# Substitutions in a minibinder for a Morchella SET domain protein

Our target was a SET domain-containing protein from Morchella, possibly just one domain of it. The site consisted mostly of loops, with some helix and strand, and mixed hydrophobic patches with charged residues.

Target sequence: MTTESPFVILDVPNKGQSVFAVRFIPAGTSLFQEPPIITVEDAQATAKIVSLNRAFSQLSAEQKTAYLSLCNSQPASDTALTEVDIAVLGIWKTNTFVLDDQGMINGIFQMSSRLNHSCLGGENAHWEWSEEEKLMRFWTDRDIEAGEEITHCYRPDWRMGTKNRREALMENYGFWCTCKVCESPEED

Starting binder, 90 residues: MLKISVESDEEREFFMKLGKYLDDEEISEEAIAMKALFKYLLKRGKDFDDYDEDELVDLLYQALIENGTDDDEAYRLAEKYIRRIMRRMR

A model of the two together, with the target as the first chain:
């Protein structure tokens, strides 16, 4: 029996942090679980900047450090916001998970944010949120070979043509998608 | 912006079938509504393909009500999303 994690986080040039299997992982495997760094509940589809900043200000120093370590895909803005407010908002826009069935509860997570995207059908993992336990869990959906990247689909609803989908992913998450779905011929 | 879960092969297939008929909004209230419909149908052993457009409006309406959407808004959204999706599928 091995006690070593079946995956590793690596920095990939021009891509950032990515998660790779270091040995074979069977389908249906629980990869990890974690609590959120922050949750925000708002009656609207997105958190307002005021609500987000209030929640962030209530975080511990350790939680703020963890939050601020996350990817920020948003360009610098010429708004009246402070540098910190711009960073908090940019990280939020890049990393939010929808936790409830109405889209009102959103969360930011440290490890979950390290898993990269594959478009629907190309991913090998998924996540579930437990409201009772306040825990995020990731599971494999298929057998994953050593050296293979572990990915999930950020937007199963984004089934537009490949060019438009890649542009949306770049604008919102900061990467040009090269997953196998995006590199296959488009259907007409 | 928001990351939306796909929790099973059944849900993946649901979005594979329907996703190209959804709007590609930055924040997709429609996608969240479609997940609600999927969960509602799955819980009851129902299949999207077994229902006509008017029945699907009612089913989405019921799913939204179950999740706490107020009555007038749930009906408005159910009409809007189902009619649009079905039009695009024709």
């Amino acid at each position: 029996m091995t006690t070593e994690s079946p995956f590793v986080i690596l920095d990939v040039p021009n891509k950032g942090q990515s998660v790779f299997a270091v040995r074979f992982i069977p389908a249906g495997t629980s990869l990890f679980q974690e609590p959120p760094i922050i949750t925000v509940e708002d009656a609207q589809a997105t958190a307002k900047i005021v609500s987000l900043n209030r929640a962030f200000s209530q975080l511990s120093a350790e939680q703020k450090t963890a939050y601020l370590s996350l990817c920020n895909s948003q360009p610098a803005s010429d708004t009246a916001l402070t540098e910190v407010d711009i960073a908090v908002l940019g990280i939020w826009k890049t990393n939010t998970f929808v936790l409830d069935d109405q889209g009102m509860i959103n969360g930011i997570f440290q490890m979950s944010s390290r898993l990269n995207h594959s478009c629907l059908g190309g991913e090998n993992a998924h996540w579930e949120w437990s409201e009772e336990e306040k825990l995020m869990r990731f599971w494999t959906d298929r057998d994953i070979e050593a050296g293979e990247e572990i990915t999930h689909c950020y937007r199963p609803d984004w089934r537009m043509g490949t060019k438009n989908r890649r542009e949306a992913l770049m604008e919102n998450y900061g990467f040009w998608c090269t997953c196998k779905v995006c590199e296959s011929p488009e259907e007409d | 912006m928001l990351k939306i879960s796909v929790e099973s092969d059944e849900e993946r297939e649901f979005f594979m079938k329907l996703g190209k008929y959804l709007d590609d909004e930055e924040i997709s209230e429609e996608a969240i509504a479609m997940k609600a419909l999927f969960k509602y149908l799955l819980k009851r052993g129902k299949d999207f393909d077994d229902y006509d457009e008017d029945e699907l409006v009612d089913l989405l309406y019921q799913a939204l009500i179950e999740n706490g959407t107020d009555d007038d808004e749930a009906y408005r959204l159910a009409e809007k999303y189902i009619r649009r999706i079905m039009r695009r599928m024709r």

Every structure and binding outcome here was computed, and none was measured.

Let's begin with the starting interface. In the binder's N-terminal loop, K3 made backbone hydrogen bonds with target T96 and V98, as I4 did with target Y154. The binder's first helix lay against target L120, P156 and D157, while its second reached the target loop around D101 and Q102. Each design was built on the best so far, the current lead, and compared with it.

## K3Q+R12Y

This pair gave a large predicted loss. Binder K3 had rested against target N95, F97, Y154 and Y173. Binder R12, in the first helix, had touched target L120 and formed salt bridges with E123 and D141. The variant could not be placed reliably. Tyrosine cannot replace those salt bridges, but either substitution could have been responsible.

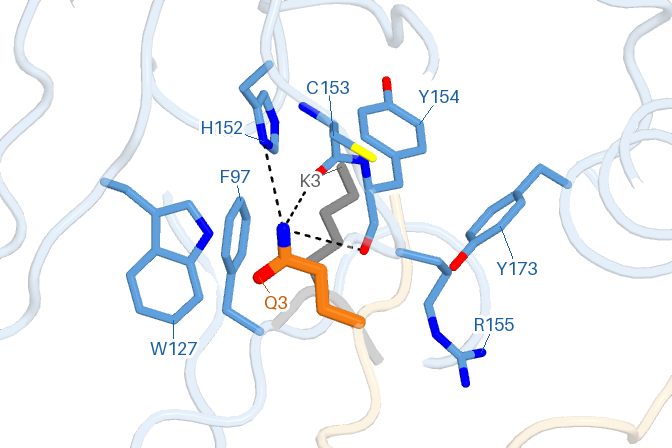
K3Q is shown with the old side chain gray, the new one orange, and target residues, including F97, Y154 and Y173, blue. Each close-up shows one of several predicted models, with close polar atoms joined by dashes; the text counts only contacts that most of the models share.

## E26K+I32V

Predicted binding was essentially unchanged, and the lead stayed. Binder loop residue E26 had made a backbone hydrogen bond to target R155, which lysine only grazed. In the second helix, the smaller V32 kept target Q102 but exchanged V98 and G103 for D101, which binder N67 now also touched. These shifts may have balanced out.

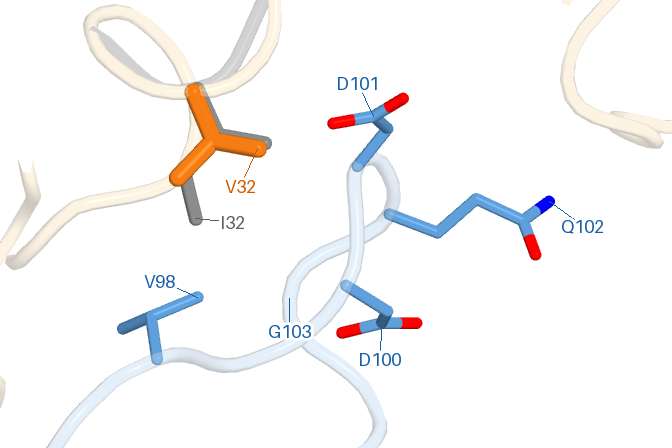
I32V appears beside target V98, D101, Q102 and G103.

## E7R

Here the predicted loss was large. E7, in the binder's N-terminal loop, had sat against target E128, so you might have expected a charge reversal to turn repulsion into attraction. Yet the arginine design had no dependable binding position, and the contacts did not explain why.

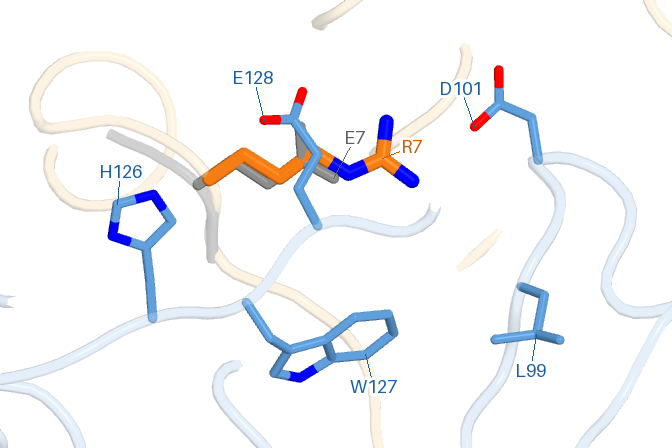
E7R is drawn with target H126, W127 and E128.

## F15Y

Adding a hydroxyl brought a large predicted loss. F15, in the binder's first helix, had lain against target P156 and D157, and aromatic rings generally pack well on proline. With tyrosine, the binder's placement became uncertain, perhaps because the hydroxyl found no suitable polar partner.

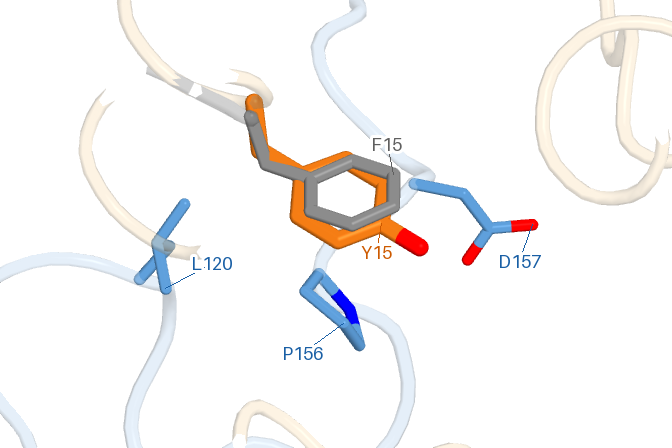
F15Y is shown near target L120, P156 and D157.

## F15R

Arginine at the same position also produced a large predicted loss. No convincing complex emerged. A flexible, charged side chain was probably a poor replacement for the ring against target P156, even with acidic D157 nearby.

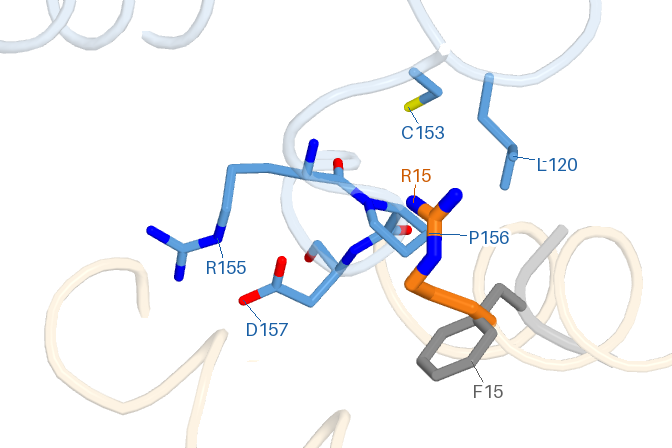
F15R is laid onto the earlier design's pose, near target R155, P156 and D157.

## K3M+M16Y

The result was a predicted loss. Binder K3 had packed among target aromatic residues, and M16, in the first helix, against target L120. The new contacts were too uncertain to read. Removing the lysine's charge or crowding L120 might have mattered, but this design could not separate the two.

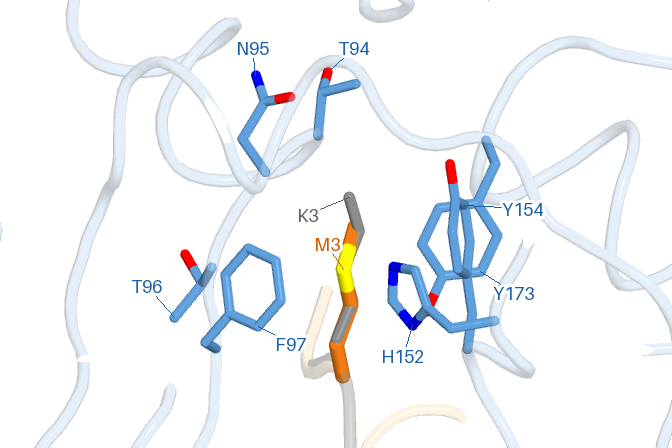
K3M appears among target N95, F97, Y154 and Y173.

## G19A

A single added methyl group caused a large predicted loss. G19, in the binder's first helix, had only brushed target D157 and R159, and the alanine design lacked a reliable placement. Alanine usually suits helices, so a shortage of room was one possible explanation.

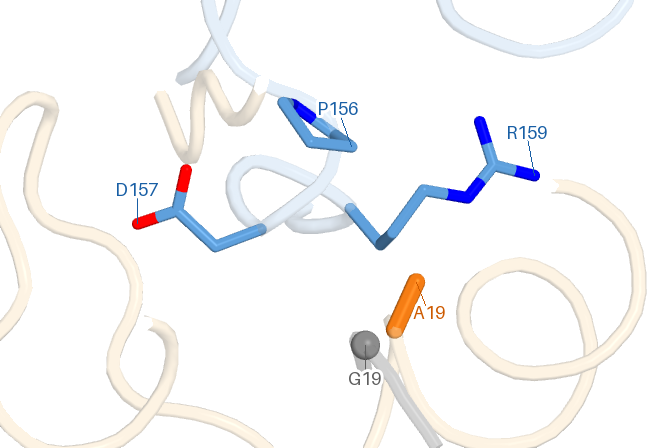
G19A is overlaid on the earlier design's pose beside target P156, D157 and R159.

## F15D

With aspartate at binder position 15, we saw another large predicted loss. The ring that had met target P156 was gone, and the complex was poorly defined. Bringing a negative charge near target D157 may have compounded the loss of packing.

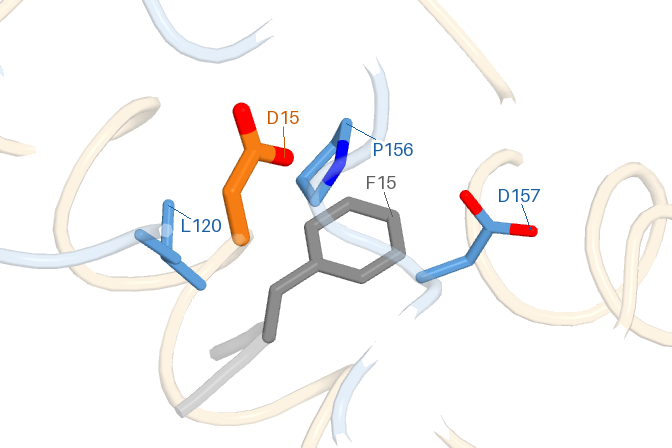
F15D is placed on the earlier design's pose with target L120, P156 and D157.

## G19R

This design, too, suffered a large predicted loss. Arginine might in principle have reached target D157, which glycine had scarcely touched, but no trustworthy arrangement was found. Since both a small and a long side chain fared badly, binder position 19 may have needed glycine's compactness or backbone freedom.

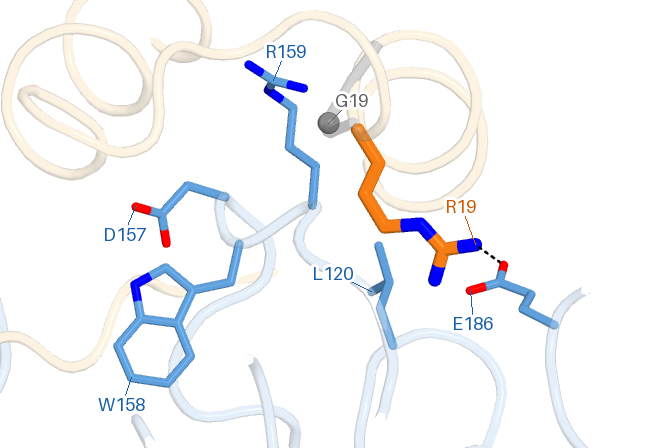
G19R is drawn with target D157, W158 and R159.

## F15W+D24E

Together these gave a large predicted gain and became the current lead. Binder W15 kept the contacts with target P156 and D157, offering a broader aromatic face. In the loop after the first helix, D24 had hardly reached target W158 and M160, whereas the longer E24 settled against M160. Binder M1 meanwhile lost its packing with target K93. Either substitution could have improved the fit, and neither was tested alone.

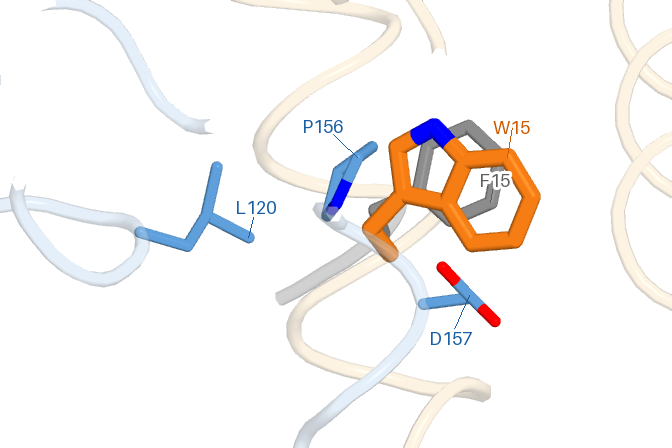
F15W appears beside target L120, P156 and D157.

## R12M

On the new lead, R12M led to a large predicted loss. The binder's arginine had combined packing on target L120 with salt bridges to E123 and D141, and without it the placement was doubtful. Methionine is similarly long but neutral, which suggested that this acidic patch favored the charge.

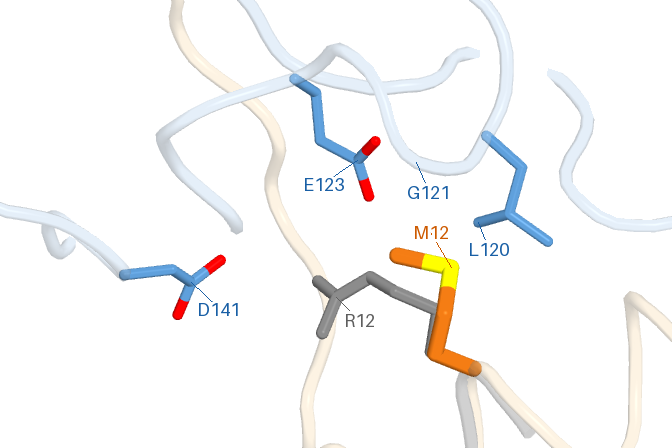
R12M is superimposed on the earlier design's pose near target L120, E123 and D141.

## K39Y

A large predicted loss followed this substitution. K39, in the binder's second helix, had formed a salt bridge with target D101, while tyrosine made no consistent contact with the target. The missing charge pair was the likely cause.

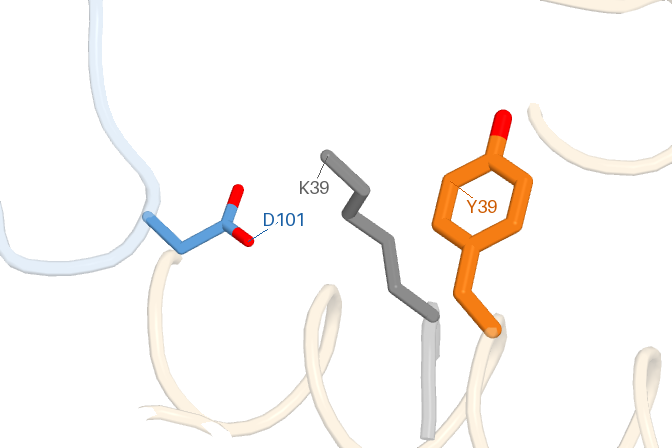
K39Y is shown with target D101.

## K20R

The prediction stayed about level, so the current lead kept its lysine. K20, in the binder's first helix, had leaned on target R159, and arginine only skimmed it. That contact between like-charged residues apparently contributed little.

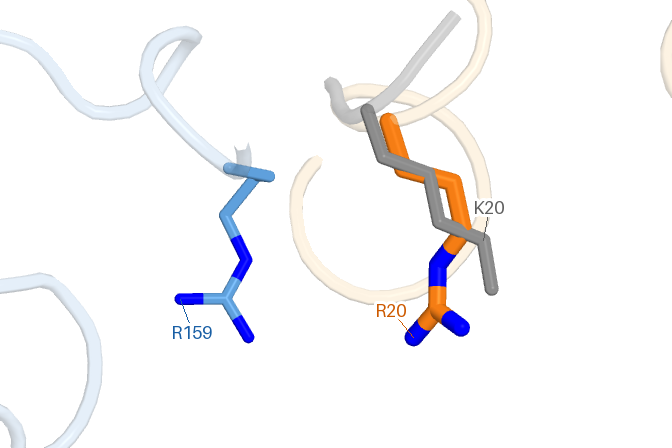
K20R is drawn next to target R159.

## E7I

Isoleucine at binder position 7 meant a large predicted loss. It removed the like charge beside target E128, yet left the binding position unresolved. Both reversing and removing the charge had now fared badly, for reasons the contacts did not reveal.

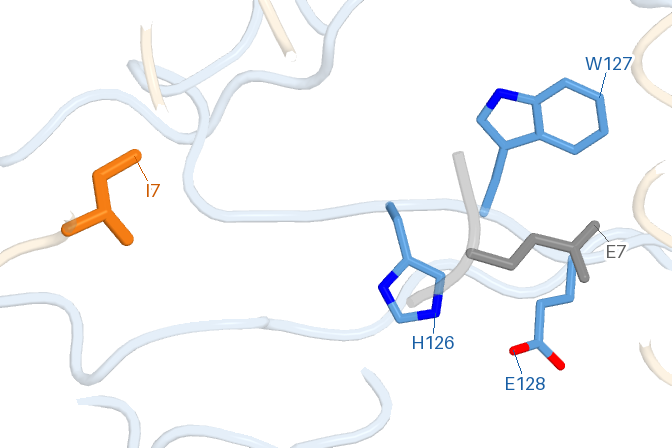
E7I is set onto the earlier design's pose beside target H126, W127 and E128.

## L2P

Proline delivered a predicted gain and joined F15W+D24E in the current lead. Like leucine, it sat against target V98. The backbone hydrogen bond to target Y173 passed from binder position 2 to M1. Binder E7 also gained contact with target H126, while binder N67 lost its backbone hydrogen bond to target Q102. Proline restricts the backbone, so it may have held the N-terminal loop in a shape suited to the site.

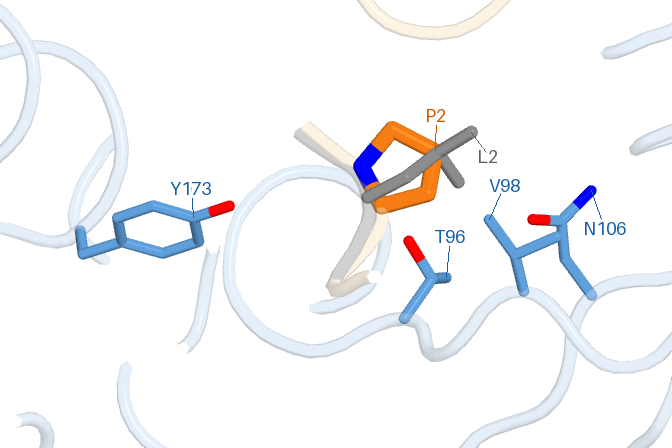
L2P appears with target T96, V98, N106 and Y173.

## S28T

This substitution earned a predicted gain and was carried forward. S28, in the binder's second helix, had hydrogen-bonded to target D157 at the start, but in the current lead it made only glancing contact with target R155. Threonine formed a hydrogen bond to R155, and binder M1 gained packing against target W158. The added methyl group may have helped orient the hydroxyl.

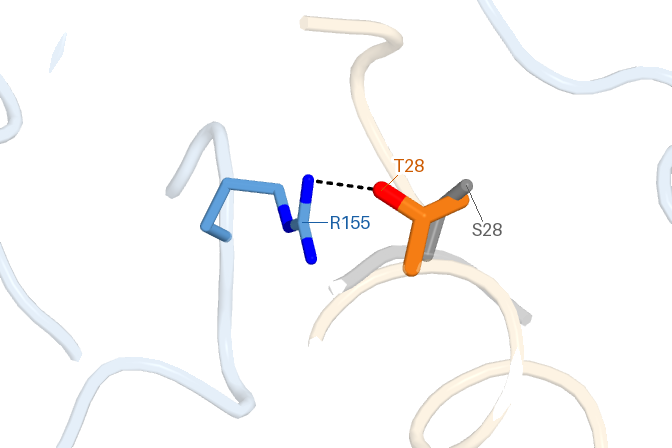
S28T is shown beside target R155.

## L2P+F15W+D24E+S28T

The best design combined these substitutions, with a large predicted gain over the start and a confidently modelled interface. Binder E24's contact with target M160 was no longer evident in it.

Final sequence: MPKISVESDEEREFWMKLGKYLDEEEITEEAIAMKALFKYLLKRGKDFDDYDEDELVDLLYQALIENGTDDDEAYRLAEKYIRRIMRRMR

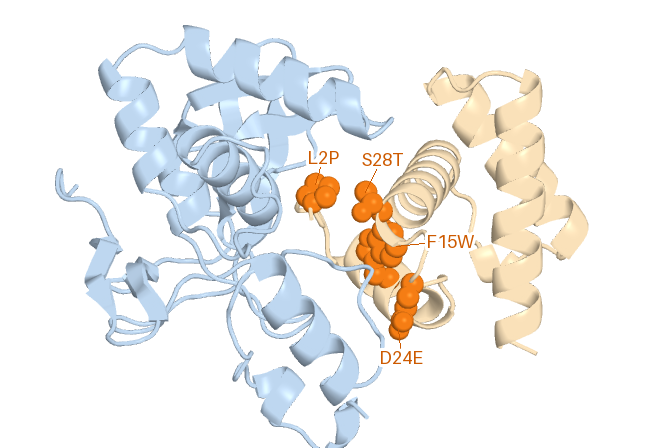
The whole final complex shows the target in pale blue, the binder in pale orange, and the substituted side chains as orange spheres.

So what did this target want from a binder? The predictions favored an N-terminal loop whose backbone, at positions 3 and 4, paired with target T96, V98 and Y154, preceded by proline at position 2. Against target P156 and D157, they favored a largely nonpolar aromatic ring at binder position 15, phenylalanine or, alongside D24E, tryptophan. They also favored positive charges facing the target's acidic loops, with binder R12 at E123 and D141 and binder K39 at D101, and a threonine at binder position 28 to hydrogen-bond with target R155.

The predictions argued against tyrosine or charged residues at binder position 15, against adding a side chain at G19, and against giving up those salt bridges. They also favored keeping binder E7, even though it sat beside a like charge on the target.